Designing a minibinder against TnsD

The target was the TnsD C-terminal domain-containing protein from Photobacterium, annotated as a transposon Tn7 transposition protein.

Target sequence: MDYYAGIELQHIYLEVYAERYHSLRQYFEAYYCYRHGLVTRQNKPDWAQILPHAMPSKAARATGYLKLCVSELKLPLEVMVGKLKTLVRDDELSVAAIQHLLEQELAYVRITREEWKRLKDKGLLTAMPADYYRPDAQCYQDADSRFQRAAISFS

Starting binder sequence: MSEIEIKPIKPRSRRRPPPGSFMYELVTKEGPLNILRAPKRRTRSGKINVKIIAFNPEDGGEEISEEELRELLKHPKVKRVVEEATRKLLRRR

All structures and binding effects described here were predicted by computation, not measured.

The first design put aspartate in place of the binder's Asn49 and Gly61, and serine in place of Glu63. The Gly61 backbone had hydrogen-bonded to target Ala96 and Gln99, while the other two made only marginal contact. Relative to the starting baseline, predicted affinity was neither raised nor lowered. Asp49 gained a hydrogen bond to target Tyr17 and position 61 lost its bond to Ala96, changes that may have cancelled.

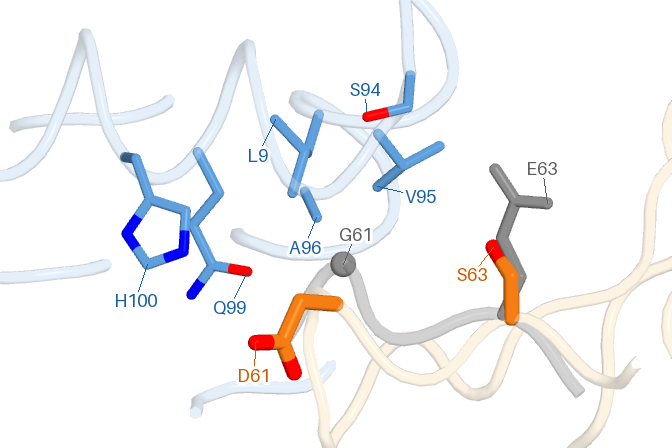
Aspartate for Gly61 and serine for Glu63 near target Val95, Ala96 and Gln99, with old side chains gray, new ones orange and target residues blue. Each close-up shows one of several predicted models, with close polar atoms joined by dashes; some don't hold up in repeat predictions, and the text doesn't count them.

The next design had histidine in place of Arg15, tyrosine in place of Phe55 and serine in place of Gly60. Arg15 had formed a salt bridge with target Glu8, Phe55 had rested on target Gln10 and Val95, and Gly60 had contributed little contact. The mutations weakened predicted affinity. Tyr55 kept the packing, but the shorter, mostly neutral histidine lost the salt bridge, a plausible cause.

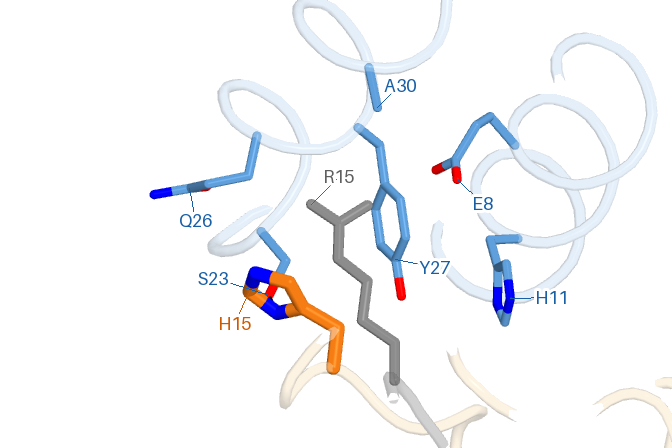
Histidine for Arg15 near target Glu8, Gln26 and Tyr27.

Another design carried glutamate in place of Arg12, alanine in place of Ser21 and arginine in place of Gly61. These had engaged target Tyr4, Leu14, and Ala96 with Gln99, respectively. The variant was predicted to be strongly affinity-lowering, and no reliable complex emerged. Repulsion between Glu12 and nearby target Glu8 was one possible reason.

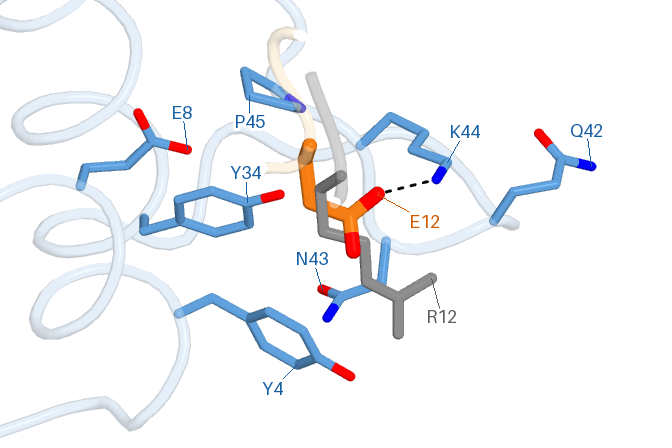
Glutamate for Arg12 near target Tyr4 and Glu8.

Tryptophan in place of Pro17 was combined with leucine in place of Met23 and isoleucine in place of Glu25. Pro17 had grazed target Leu14, Met23 had lain against target His11 and Leu14, and Glu25 had hydrogen-bonded to target Tyr3. With these mutations, modelled binding was far weaker than for the baseline. The binder's placement became uncertain. Isoleucine could not supply the side-chain hydrogen bond, although any of the three might have been responsible.

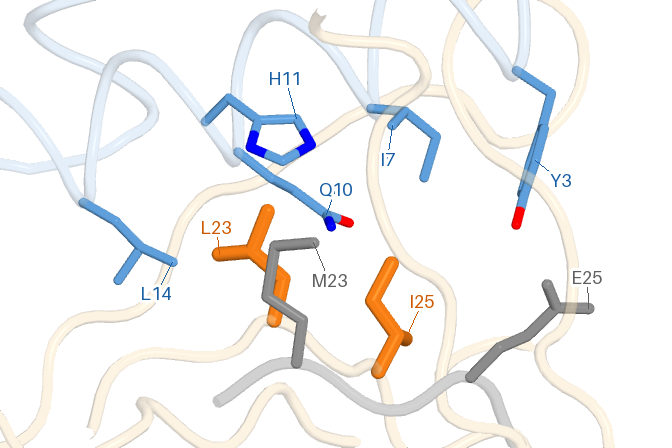
Leucine for Met23 and isoleucine for Glu25, laid onto the baseline pose near target Tyr3, His11 and Leu14.

Next came glutamate in place of Pro39, proline in place of Glu58 and valine in place of Gly61. Pro39 had brushed target Leu14, Tyr17 and Ala18, while the backbones of Glu58 and Gly61 had bonded to target Met1 and Ala96, respectively. Predicted affinity was sharply lowered, with no dependable binding geometry. A charge beside nonpolar target residues, or a stiffened loop, might have explained it.

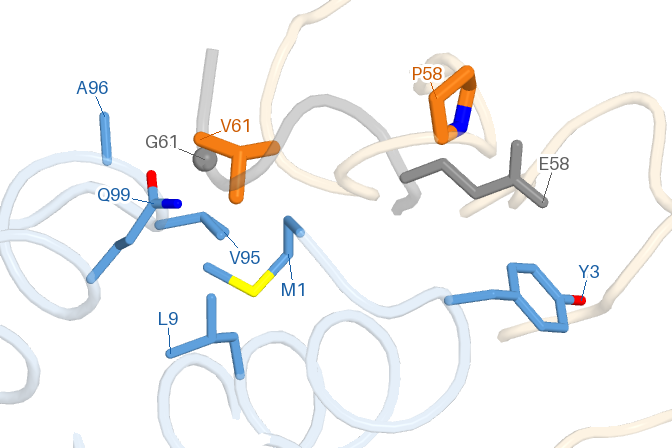
Valine for Gly61 and proline for Glu58 near target Met1, Tyr3 and Ala96.

Leucine in place of Pro57 was tried with proline in place of Gly60 and methionine in place of Glu63. Only Pro57 had made substantial contact, against target Tyr3 and Gly6. The combination greatly weakened predicted affinity and left the complex ill-defined. Proline restricts the backbone, so removing one and adding another may have reshaped this loop.

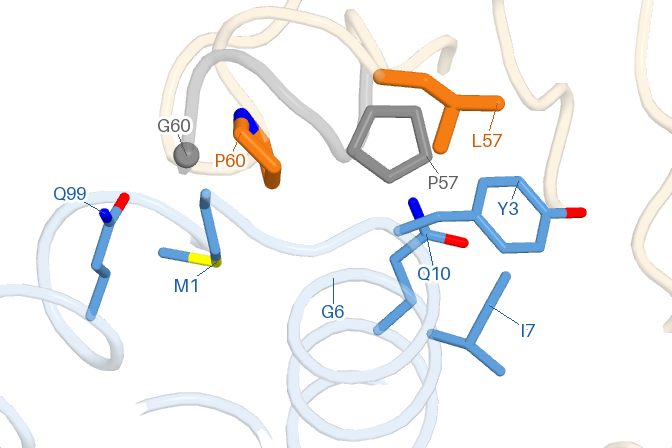
Leucine for Pro57 and proline for Gly60 near target Tyr3, Gly6 and Gln99.

A further design had tyrosine in place of Pro18, aspartate in place of Phe55 and methionine in place of Glu58. Pro18 had nestled against target Leu14, Glu15, Ala18 and Arg20; Phe55 had covered target Gln10 and Val95; and Glu58 had met target Met1 and Tyr3. This variant was computed to be severely affinity-lowering. No trustworthy arrangement was found, perhaps because tyrosine crowded its site or aspartate put charge where a ring had packed.

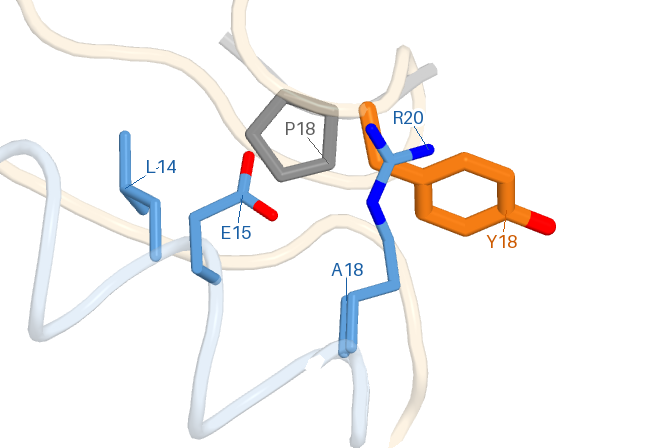
Tyrosine for Pro18, laid onto the baseline pose near target Leu14, Glu15, Ala18 and Arg20.

Alanine in place of Pro57, which had touched target Tyr3 and Gly6, was paired with valine in place of Gly61, the backbone partner of target Ala96 and Gln99. Predicted binding was about the same as for the baseline. Val61 leaned on target Val95 and Gln99, possibly offsetting the lost backbone bonds and Ala57's lost contact with Gly6. Valine was thus tolerable here, which cast suspicion on Glu39 and Pro58 in the earlier design containing it.

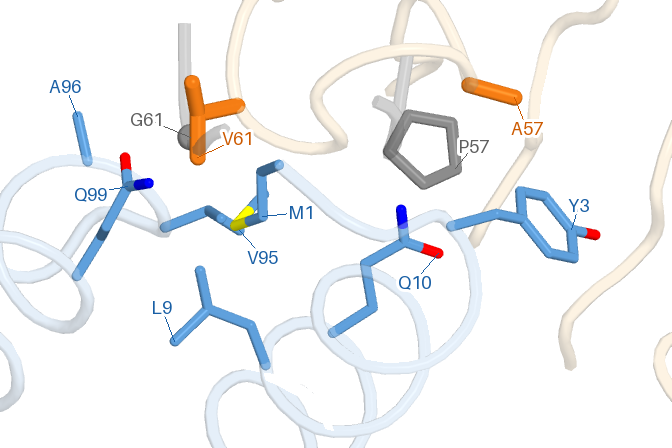
Valine for Gly61 and alanine for Pro57 near target Tyr3, Val95 and Gln99.

The following design put aspartate in place of Glu25, leucine in place of Asn34 and phenylalanine in place of Pro39. Glu25 and Asn34 had hydrogen-bonded to target Tyr3 and Gln10, respectively, and Pro39 had sat lightly by target Tyr17. Expected affinity was much lowered, and the binder could not be placed reliably. Aspartate may have been too short, leucine lacked a polar group, and phenylalanine may have been too large.

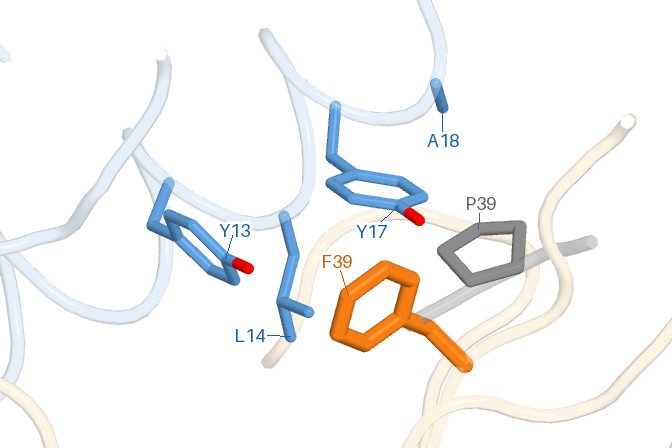
Phenylalanine for Pro39, laid onto the baseline pose near target Leu14, Tyr17 and Ala18.

Glutamate in place of Arg37 came with leucine in place of Arg41. Arg37 had only skimmed target Leu14, whereas Arg41 had lain against target Tyr17 and hydrogen-bonded to its backbone. The pair greatly weakened predicted affinity, leaving no convincing complex. Losing that bond and making the binder more negative near target Glu19 could both have contributed.

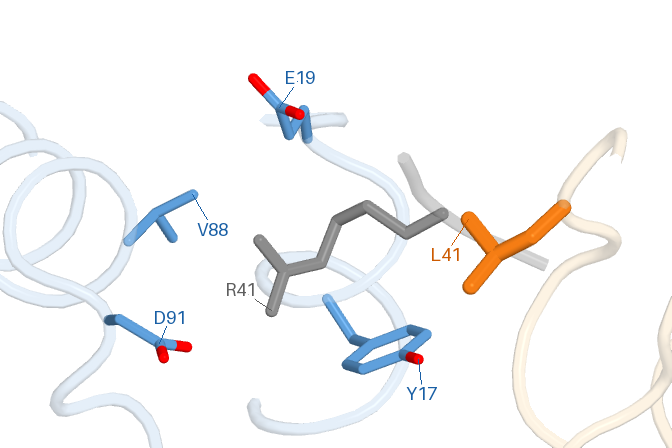
Leucine for Arg41 near target Tyr17 and Glu19.

Tyrosine in place of Pro18 returned, now with valine in place of Asn49. Pro18 had fitted against the target between Leu14 and Arg20, and Asn49 had hardly reached target Tyr17. The variant was predicted to be strongly affinity-lowering, with an uncertain pose. Both designs containing Tyr18 had fared this way, suggesting a poor fit for the large ring, though it was never tested alone.

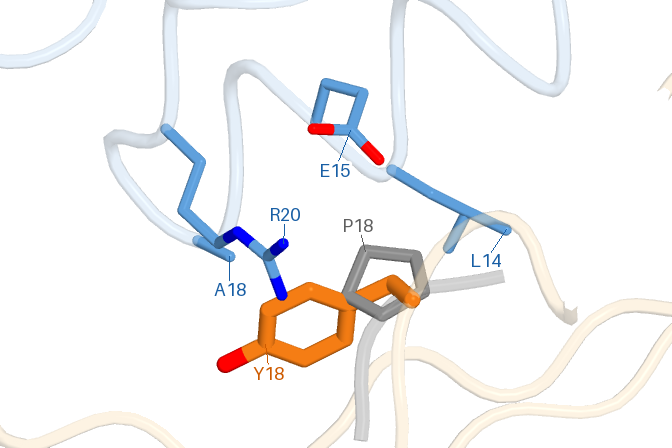
Tyrosine for Pro18 near target Leu14, Glu15, Ala18 and Arg20.

Leucine was then tried in place of both Ile53, which had rested on target Tyr13, and Gly60, which had passed close to target Met1, Leu9 and Gln99. Modelled binding was stronger than for the baseline, and both mutations were carried forward. Leu53 kept the Tyr13 contact, while Leu60 reached target Ala5, Arg35 and Gln99. The added packing may have outweighed the loss of backbone bonds to target Met1 and Ala96.

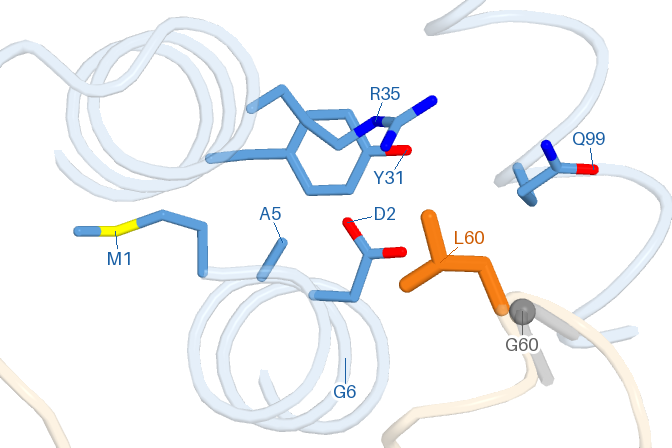
Leucine for Gly60 near target Ala5, Arg35 and Gln99.

On this baseline, lysine in place of Glu25 was combined with tryptophan in place of Phe55. Glu25 had bonded to target Tyr3, and Phe55 had spanned target Gln10 and Val95. Predicted affinity was sharply lowered. Lys25 lost the hydrogen bond, Trp55 lost Val95, and the binder's Pro32 and Glu58 came away from Tyr3. The reversed charge or the larger ring probably unsettled this end of the interface.

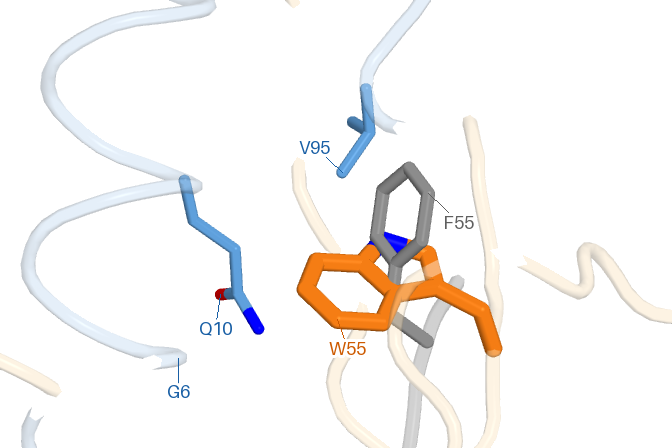
Tryptophan for Phe55 near target Gly6, Gln10 and Val95.

Another design had serine in place of Arg12, leucine in place of Met23 and valine in place of Asn34. Arg12 now engaged target Tyr34 and Pro45, Met23 lay across target Gln10, His11 and Leu14, and Asn34 hydrogen-bonded to Gln10. The mutations greatly weakened computed affinity, and no credible pose remained. Leu23 and a nonpolar residue at 34 had each appeared in an earlier large loss, so both were suspects, as was the short serine.

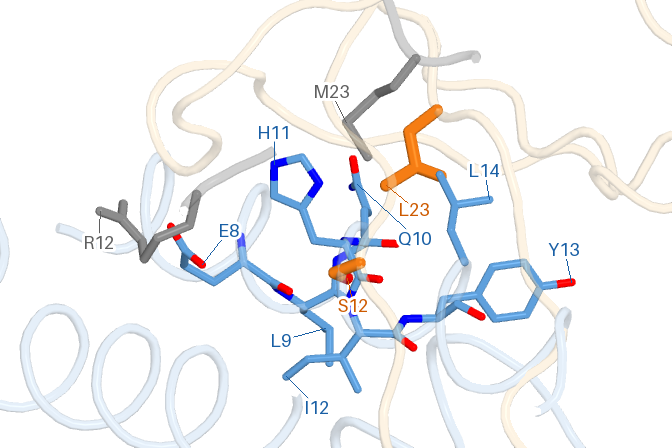
Serine for Arg12 and leucine for Met23, laid onto the baseline pose near target Glu8, His11 and Leu14.

Next came alanine in place of Arg37 and valine in place of both Pro39 and Gly61. Pro39 had rested on target Tyr17 and Ala18, while Arg37 and Gly61 had only skimmed the target. The variant was predicted to be affinity-enhancing and became the baseline. The binder shifted: Ala37 and Val39 met target Leu14, Val39 kept Tyr17, and Val61 settled against target Val95, Ala96 and Gln99. Compact nonpolar side chains probably suited these nonpolar patches, but no mutation could be credited separately.

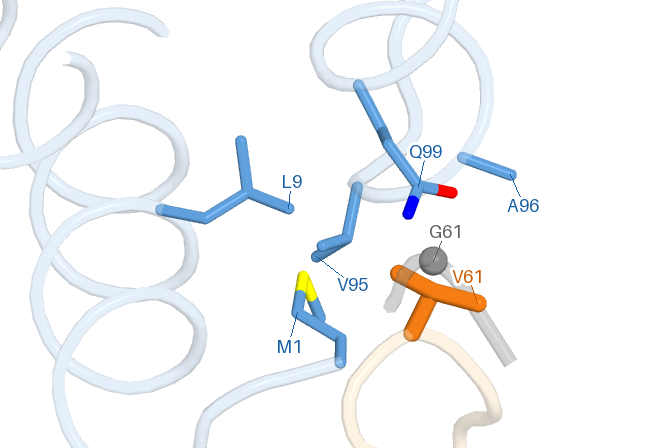
Valine for Gly61 near target Val95, Ala96 and Gln99.

Histidine in place of Arg12 was paired with serine in place of Leu60. In the shifted pose, Arg12 had hydrogen-bonded to target Tyr4, Glu8, Gln42 and Asn43, and Leu60 had covered target Tyr3 and Gly6. Predicted binding was about the same as for the baseline, which was retained. His12 packed against target Tyr4, Lys44 and Pro45 and bonded to Tyr34, while Ser60 lost Tyr3 but kept a backbone bond to target Gln10. The new contacts may have compensated for those lost.

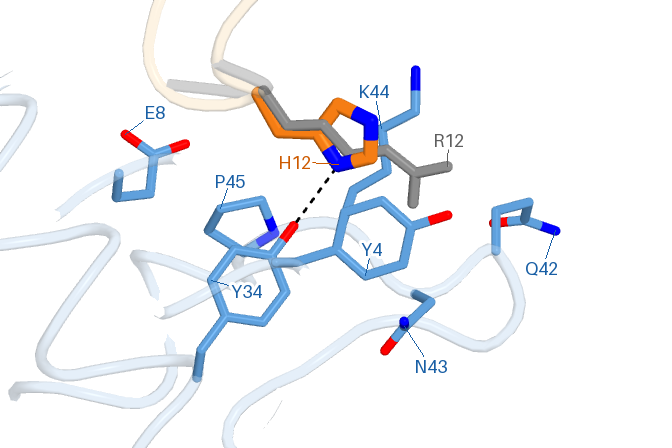
Histidine for Arg12 near target Tyr4, Tyr34, Lys44 and Pro45.

Isoleucine in place of Met23 came with histidine in place of Glu25. Met23 had stretched over target Gln10, His11 and Leu14, and Glu25 had bonded to target Tyr3. Predicted affinity was lowered. His25 preserved that bond, but Ile23 lost Gln10, and the binder's Arg12 and Ser13 lost backbone bonds to target Glu8. Branched side chains may have fitted position 23 less well than flexible methionine.

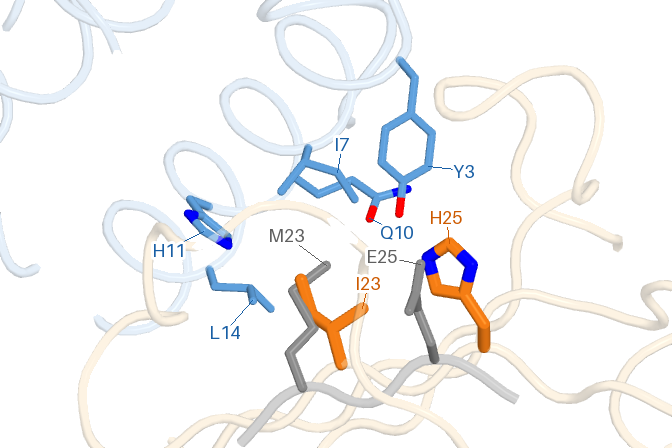
Isoleucine for Met23 and histidine for Glu25 near target Tyr3, Gln10, His11 and Leu14.

Serine was tried in place of both Pro19, whose backbone had bonded to target Arg20, and Lys29, which had no lasting target contact. The pair weakened predicted affinity. Ser19 lost the bond and Ser29 remained out of contact, suggesting that proline had held its loop in a useful shape.

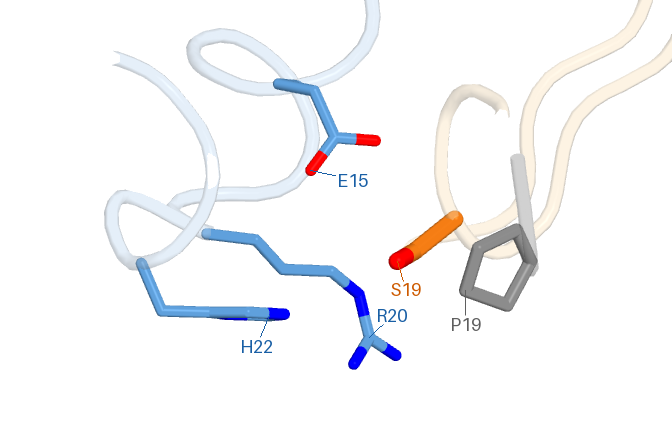
Serine for Pro19 near target Glu15, Arg20 and His22.

The best design overall carried Ala37, Val39, Leu53, Leu60 and Val61. It was predicted to bind far better than the starting binder, with a confidently modelled interface.

Best binder sequence: MSEIEIKPIKPRSRRRPPPGSFMYELVTKEGPLNILAAVKRRTRSGKINVKILAFNPEDLVEEISEEELRELLKHPKVKRVVEEATRKLLRRR

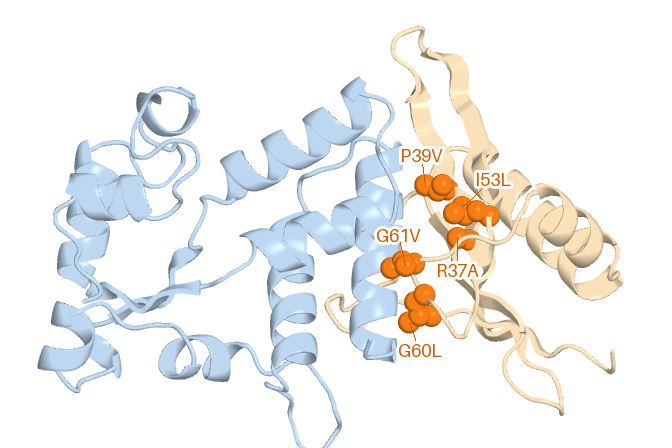
The whole final complex, with the target pale blue, the binder pale orange and side chains that differ from the start as orange spheres.

The predictions favored nonpolar packing along the target's Gln10, His11, Tyr13, Leu14 and Tyr17. The binder's strands supplied it through flexible Met23, compact Ala37 and Val39, aliphatic Leu53 and aromatic Phe55. In the following loop, Val61 covered target Val95, Ala96 and Gln99, and Leu60 covered target Tyr3 and Gly6, although serine passed at 60 alongside His12.

Polar anchors surrounded this packing. The predictions favored a hydrogen-bonding side chain at binder position 25 for target Tyr3, arginine or histidine at 12 near target Tyr4, and Arg41 beside target Tyr17 and Glu19. Binder Ser13 bonded to target Glu8, and Pro18 and Pro19 probably kept their loop in shape.

The predictions disfavored acidic residues at binder positions 12, 37, 39 and 55, large rings at 18 and 39, tryptophan at 55, branched residues at 23, nonpolar residues at 34, and new prolines at 58 or 60. Because every design combined mutations, these warnings applied more firmly to the combinations than to any single position.